# Side-chain swaps in a minibinder against ribosomal protein L6

The target was the bacterial 50S ribosomal protein L6.

Target sequence: MARASFKPISIPSGVSFSQTENGYVFKGPKGSVDVVFVPGISLKGEKSDIQLSYSSRPENKAMLGLAVALVKNAISGVTEGFSKVLTLRGTGFKVQKEDSKLTFTIGYSHPIVYPLPKGIDAEIFEPKARDDKEWIADITIKGVDKQLVGQVAAEIRRYRPPDPYKGKGLRYKNEHVRRKLGKRAAGAE

Starting minibinder sequence: PDEEDLTPQEREDRALFRMIIEFAVEDAGGDRALLRRLIRFIRRGMRNMVPKEARDRIVEEVLREQ

This is the structural model for those sequences.
């Protein structure tokens, strides 16, 4: 079982960082992201390599590991960006984007409006596939802040989670949803 | 979701979370109260990187191995 020290984090070209009151801000081609650390963690190093350290307690590996994870995600966010894709399934369901709002028609008595937070954009893809009439749309949630992208996607999915048989509703594109008869007919494969 | 459906980033995030929980066990050195506090901070800090169900499973697995 490896207990390796954390390696220096490579800083890609085009990414810069600076200290803030509670941590650091990272800036890159896609925007900027603030990272908040527990007190006592600081960045060391220059240019293309940085090392995180605990200024007063050098043997707190767990908290250093957490800070490393947050920094790596910040760098990925400002260079590549993060996204989550939701799939809307269900004949008669609808999603529309107008300005910075998504409007869902998903079987309730009124449409549901989701205002997109600052820093989040959404793209709607409506397939023309003829074999799958239940596939209404894919909704791509994009942003530089991985936590916010995940939060927005989760909030939207909760409006109508997929049902157990046909999977009508909102699901993550890579989410495995139970088939109609497969689990109940295990012996009859 | 199943392991087969995970993106490379999702697999990497879960592996990182496990490693950090293993460090927390080491850091606590048998102090149960400290371990609970460390796990709570790590779970909250990575809540949008690793889903709750996976975080629960990984913590349970690491603690069982101790």
């Amino acid at each position: 079982m490896a207990r390796a020290s954390f390696k220096p984090i490579s800083i890609p070209s085009g990414v810069s960082f600076s200290q803030t009151e509670n941590g650091y801000v990272f800036k890159g081609p896609k925007g900027s992201v603030d990272v908040v650390f527990v007190p006592g963690i600081s960045l060391k190093g220059e240019k293309s390599d940085i090392q995180l350290s605990y200024s007063s307690r050098p043997e707190n590996k767990a908290m250093l590991g957490l800070a490393v994870a947050l920094v790596k995600n910040a760098i990925s966010g400002v260079t590549e960006g993060f996204s989550k894709v939701l799939t809307l399934r269900g004949t008669g369901f609808k999603v529309q984007k107008e300005d910075s709002k998504l409007t869902f028609t998903i079987g309730y008595s009124h449409p549901i409006v989701y205002p997109l937070p600052k820093g989040i954009d959404a793209e709607i893809f409506e397939p023309k596939a003829r074999d799958d009439k239940e596939w209404i749309a894919d909704i791509t949630i994009k942003g530089v802040d991985k936590q916010l992208v995940g939060q927005v996607a989760a909030e939207i999915r909760r409006y109508r989670p997929p049902d157990p048989y046909k999977g009508k509703g909102l699901r993550y594109k890579n989410e495995h949803v139970r088939r109609k008869l497969g689990k109940r007919a295990a012996g009859a494969e | 979701p199943d392991e087969e459906d995970l993106t490379p980033q999702e697999r990497e995030d879960r592996a990182l979370f496990r490693m950090i929980i293993e460090f927390a066990v080491e850091d606590a050195g048998g102090d149960r109260a400290l371990l609970r506090r460390l796990i709570r901070f790590i779970r909250r800090g990575m809540r949008n990187m690793v889903p709750k169900e996976a975080r629960d499973r990984i913590v349970e697995e690491v603690l069982r191995e101790q």

All structures and binding effects described here came from computational prediction, and none was measured.

1. The first step, D13L/D27E, sharply decreased predicted affinity. In the binder's first helix, Asp13 had formed a salt bridge with target Lys146, while Asp27 had hydrogen-bonded to the backbone of target Lys61 and Ala62. Leucine removed a charge and glutamate lengthened a side chain, but the variant could not be placed reliably, and neither swap could be blamed alone.

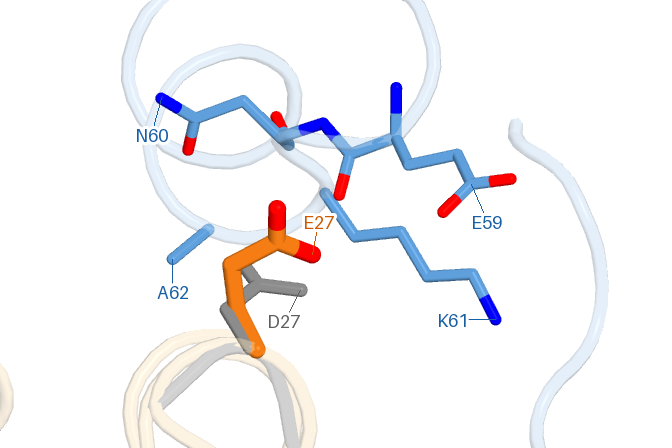
D27E overlaid on the earlier pose, with the old side chain gray, the new one orange and target Glu59, Asn60, Lys61 and Ala62 blue. Dashes in these pictures mark polar contacts in a single prediction; some don't hold up in repeat predictions, and the text doesn't count them.

2. With N48G, computed binding went up greatly, giving a new best design so far. Asn48, in the binder's second helix, had rested against target Gln147 and hydrogen-bonded to its backbone. Glycine only grazed target Lys146 and Gln147, and binder Leu16 left target Ala69. Removing the side chain may have let the helix settle more comfortably, outweighing the lost bond.

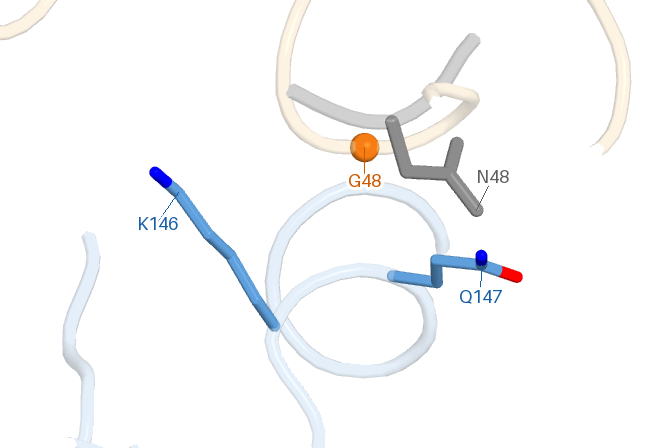
N48G beside target Lys146 and Gln147.

3. Predicted affinity increased with Q9E/L34F, and both swaps were carried forward alongside N48G. Binder Glu9 turned a faint contact with target Lys146 into a salt bridge, Phe34 brushed target Asn60, and binder Phe41 gained contact with target Pro39. The new charge pair was a plausible cause, although the swaps were not separated.

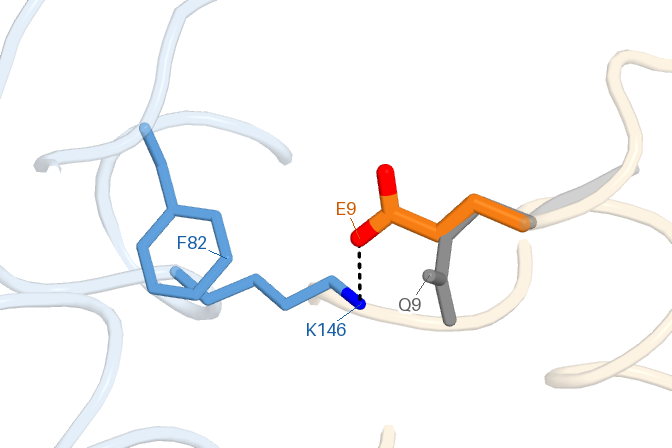
Q9E beside target Phe82 and Lys146.

4. E26Q left predicted affinity essentially unchanged and was not kept. Neutralizing this first-helix residue removed its salt bridge to target Lys61, and the bridge between binder Asp2 and target Arg178 also disappeared. Neither pairing appeared essential, perhaps because water competes well for surface charges.

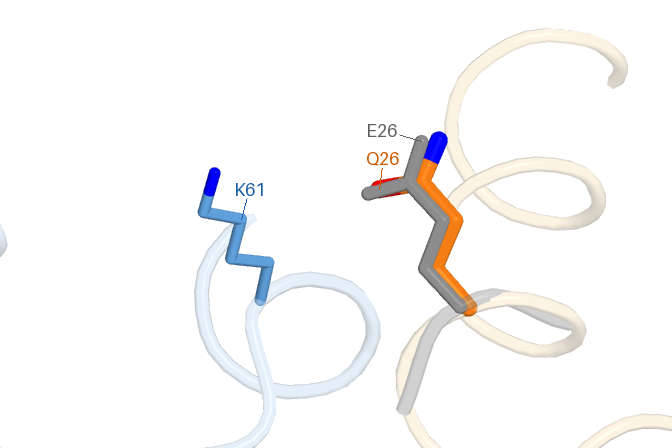
E26Q beside target Lys61.

5. Computed binding went down steeply with E9D/G48N. The shorter Asp9 no longer reached target Lys146, while Asn48 recovered its hydrogen bond to target Gln147. Binder Phe41 lost target Pro39, and binder Met49 lost target Lys146. Given step 2, restoring asparagine probably contributed, though shortening the acid may also have mattered.

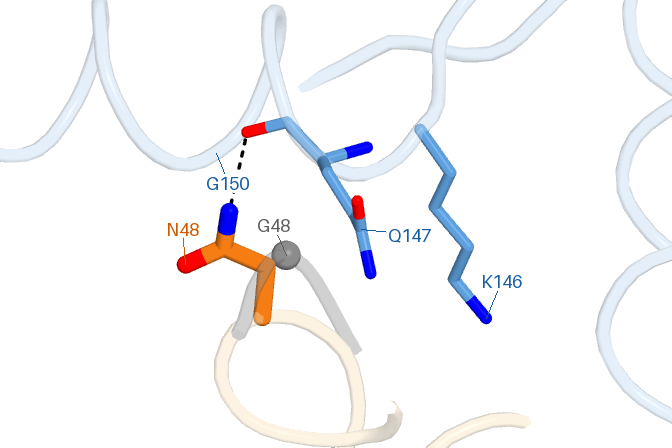
G48N beside target Lys146, Gln147 and Gly150.

6. Predicted affinity was much lower after D13S. Serine could not maintain the salt bridge to target Lys146, and binder Asp2, Asp5 and Glu10 lost interactions with target Arg178, His176 and Asn174, respectively. This single swap suggested that Asp13 helped position the binder's whole N-terminal region, a role that Glu9 could not fill.

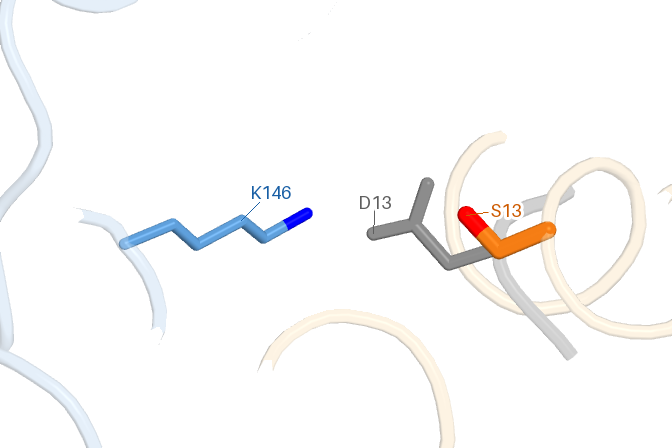
D13S beside target Lys146.

7. E10D/R44Q made no appreciable difference to computed binding, so the best design so far stood. Binder Asp10 kept the salt bridge to target Lys84 but not the hydrogen bond to target Asn174, which binder Thr7 now contacted. The backbone of binder residue 44 stopped bonding to target Gln147. These changes were either minor or offset one another.

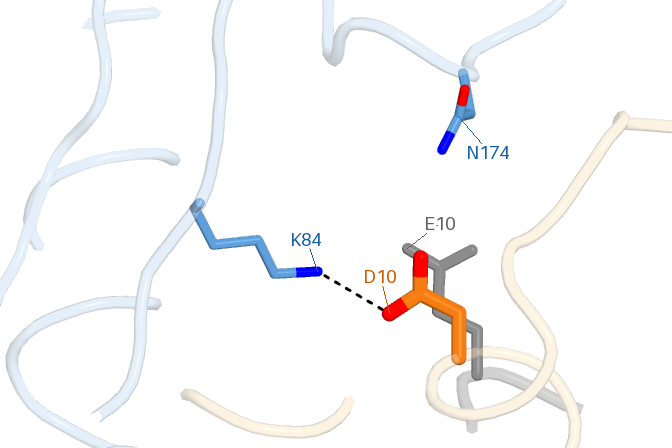
E10D beside target Lys84 and Asn174.

8. A large decrease in predicted affinity followed I20F/A24F. In the first helix, binder Ile20 had nestled against target Ala62 and Gly65, with binder Ala24 just reaching Ala62. No dependable bound arrangement emerged for the variant. Such small target residues allow helices to approach closely, probably leaving too little room for both aromatic rings.

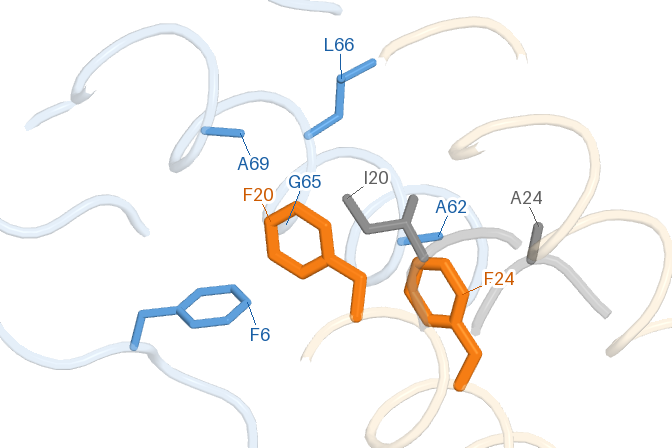
I20F/A24F beside target Phe6, Ala62, Gly65, Leu66 and Ala69.

9. Computed binding held steady with F23W/F41Y, and neither swap was adopted. Binder Trp23 retained the contacts with target Lys61 and Ala62 and added target Phe6. Binder Tyr41 stayed against target Met63 but lost target Pro39 and Leu66. A gain at one ring might have masked a loss at the other.

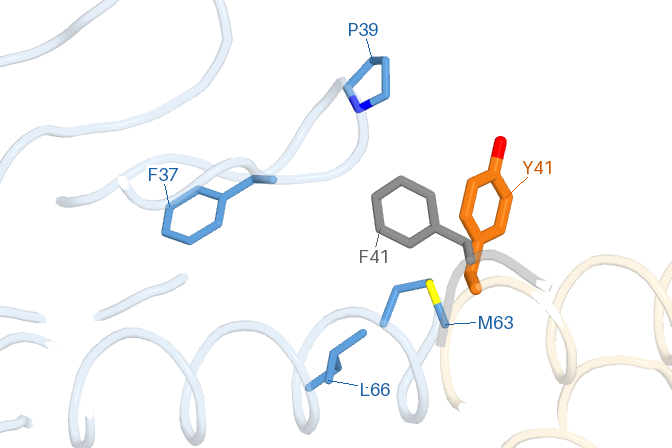
F41Y beside target Phe37, Pro39, Met63 and Leu66.

10. L38F/G48S greatly decreased predicted affinity. Both second-helix residues made fuller contact than before, Phe38 with target Met63 and Ser48 with target Gln147. However, binder Asp5 no longer lay against target His176, nor binder Phe41 against target Pro39. Serine may have acted as a wedge, as asparagine seemed to, although its effect was not isolated.

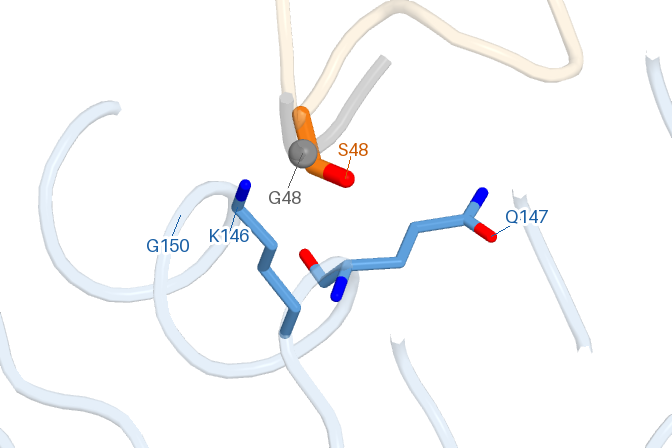
G48S beside target Lys146, Gln147 and Gly150.

11. With R47Q, predicted affinity was lower. Arg47 in the binder's second helix had leaned on target Gln147, whereas glutamine only skimmed target Gln147 and Gln151. Binder Phe41 also parted from target Pro39. Arginine's long side chain may have provided a supporting surface that the shorter amide could not match.

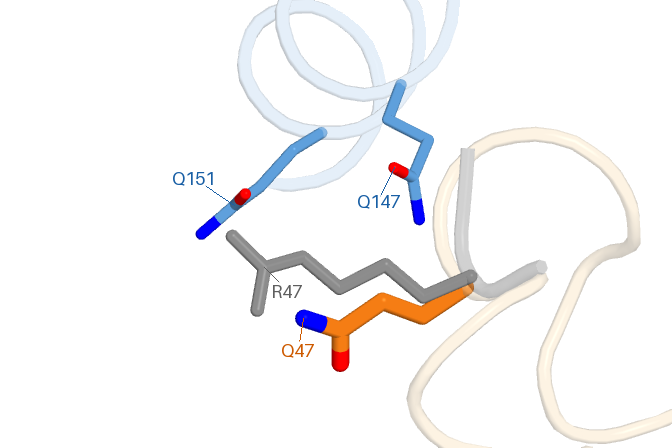
R47Q beside target Gln147 and Gln151.

12. Computed binding went down after D2E/D5S in the binder's N-terminal loop. Glu2 kept the negative charge but lost the salt bridge to target Arg178. Asp5 had lain against target His176 and hydrogen-bonded to its backbone, whereas Ser5 merely brushed target Asn174. Either swap could have loosened the association between these loops.

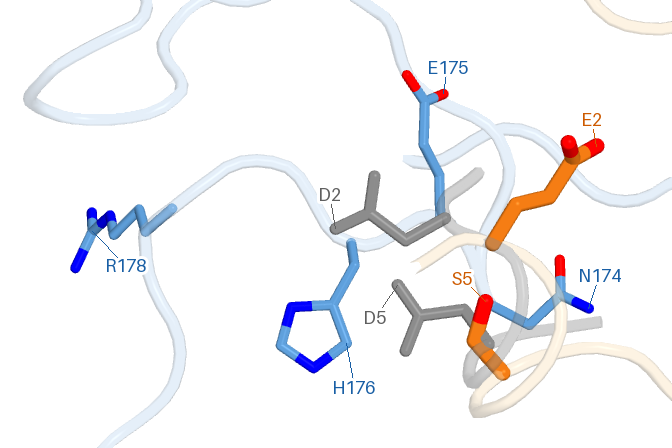
D2E/D5S beside target Asn174, Glu175, His176 and Arg178.

13. Predicted affinity stayed about level with L38S, which was not retained. Binder Leu38 had made only glancing contact with target Asn60 and Met63, and serine still grazed Met63, suggesting a peripheral position. Binder Phe41 lost target Pro39 here too, so that loss alone seemed insufficient to explain the decreases in other steps.

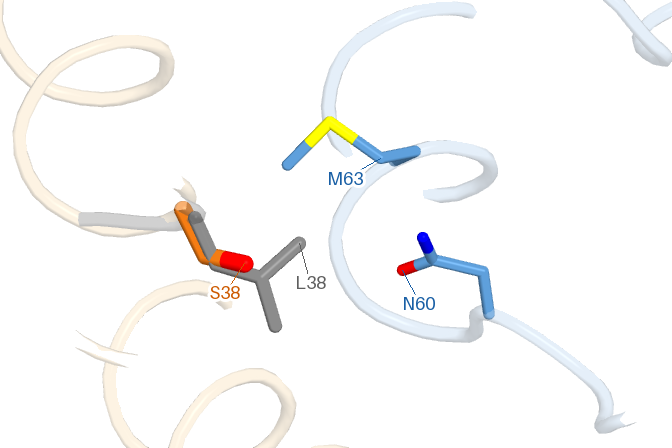
L38S beside target Asn60 and Met63.

14. G48D made predicted affinity far lower. Aspartate pressed against target Gln147 without forming a salt bridge to neighboring Lys146. Meanwhile, binder Asp2, Phe41 and Met49 lost target Arg178, Pro39 and Lys146, respectively. Together with step 2, this isolated swap supported the inference that a side chain here disturbed the wider fit.

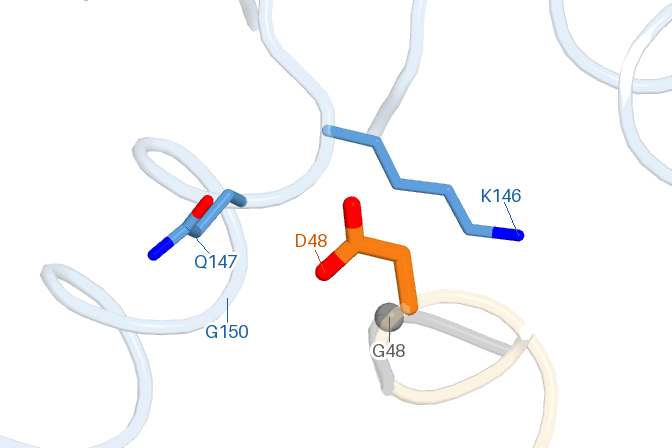
G48D beside target Lys146, Gln147 and Gly150.

15. The charge reversal R47E decreased predicted affinity. Glutamate lay against target Gln151 instead of Gln147, and binder Asp2 lost its salt bridge to target Arg178. A new bridge from binder Glu26 to target Arg3 did not compensate. Both replacements of Arg47 were shorter and lacked its positive charge, so either property could have mattered.

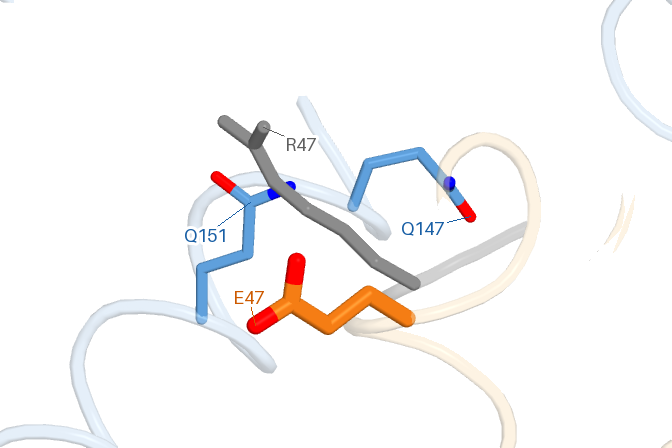
R47E beside target Gln147 and Gln151.

16. On its own, D5G sent computed binding down. Glycine's backbone hydrogen-bonded to target Asn174, but the aspartate's hold on target His176 was gone. As with serine in step 12, contact with Asn174 seemed a poor substitute, and glycine may also have made the binder's loop more mobile.

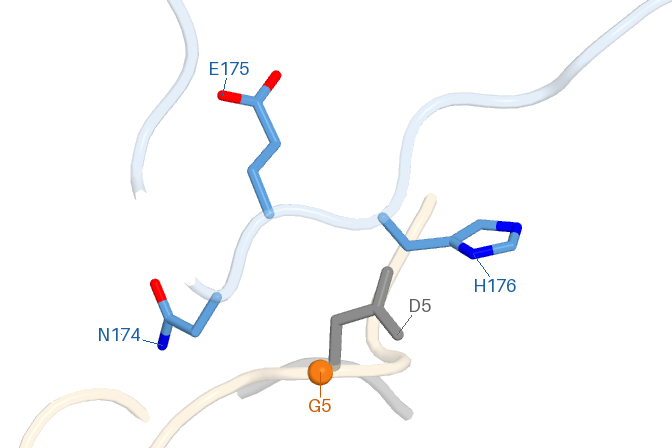
D5G beside target Asn174, Glu175 and His176.

17. Predicted affinity decreased drastically with D27K. Binder Asp27 had sat against target Asn60 and Lys61, bonding to the backbone of Lys61 and Ala62 at the start of a target helix. Exposed amide groups at such a site favor a carboxylate and would be expected to disfavor lysine. The variant's placement was too uncertain to reveal its contacts.

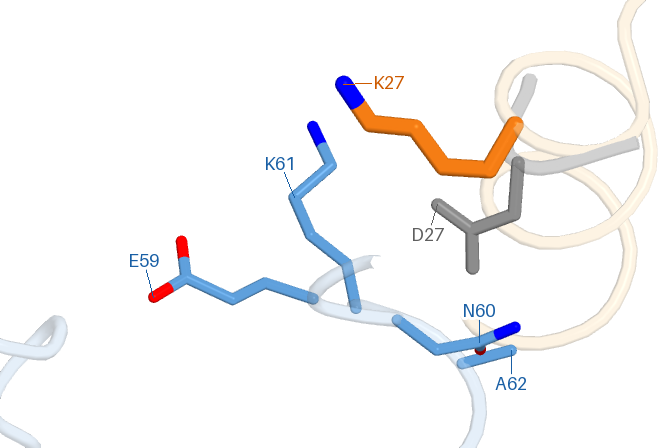
D27K overlaid on the earlier pose, beside target Glu59, Asn60, Lys61 and Ala62.

18. Computed binding went far down with E9Q/G48A. Gln9 gave up the salt bridge to target Lys146, while alanine's methyl group met target Lys146 and Gln147. The binder shifted, losing interactions with target Asn174, His176 and Arg178. Even a methyl group may have been too bulky, though the lost charge could have shared responsibility.

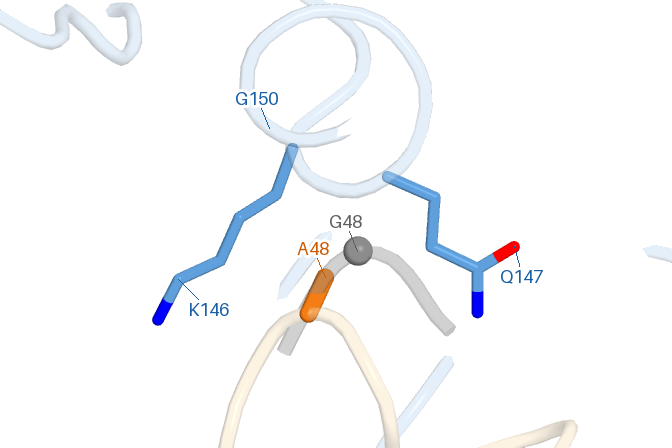
G48A beside target Lys146, Gln147 and Gly150.

The best design overall was Q9E/L34F/N48G, reached in step 3. Its predicted affinity was much higher than that of the starting design, and its interface was modelled with confidence.

Final sequence: PDEEDLTPEEREDRALFRMIIEFAVEDAGGDRAFLRRLIRFIRRGMRGMVPKEARDRIVEEVLREQ

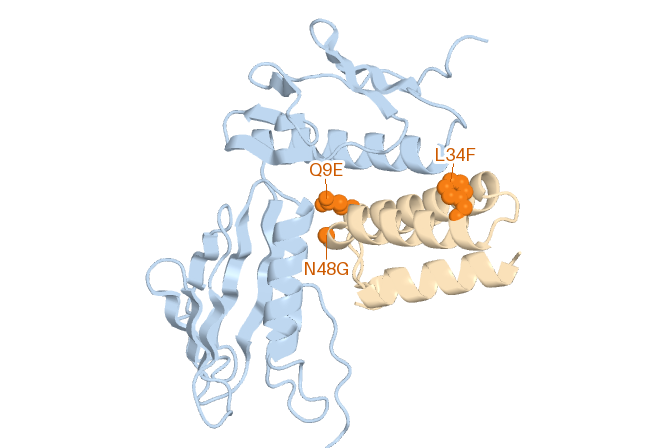
The final complex, with the target pale blue, the binder pale orange and the side chains changed by Q9E/L34F/N48G as orange spheres.

Taken together, the predictions favored acidic residues along the binder's first helix and N-terminal loop. The clearest were Asp13, paired with target Lys146, and Asp27, capping the target helix at Lys61 and Ala62. Binder Asp5 also helped at target His176, while the support for Glu9 came only from combined swaps. The charge on binder Glu26 appeared dispensable.

The modelled nonpolar contacts placed binder Ile20 and Phe23 against target Lys61, Ala62 and Gly65, and binder Phe41, Ile42 and Met46 over target Met63 and Leu66, although none was swapped alone. Beside target Gln147, the predictions favored a long, positive Arg47 and, most strongly, Gly48 on the binder. They argued against every side chain tried at position 48, paired aromatic rings at 20 and 24, a neutral residue at 13 and a positive charge at 27.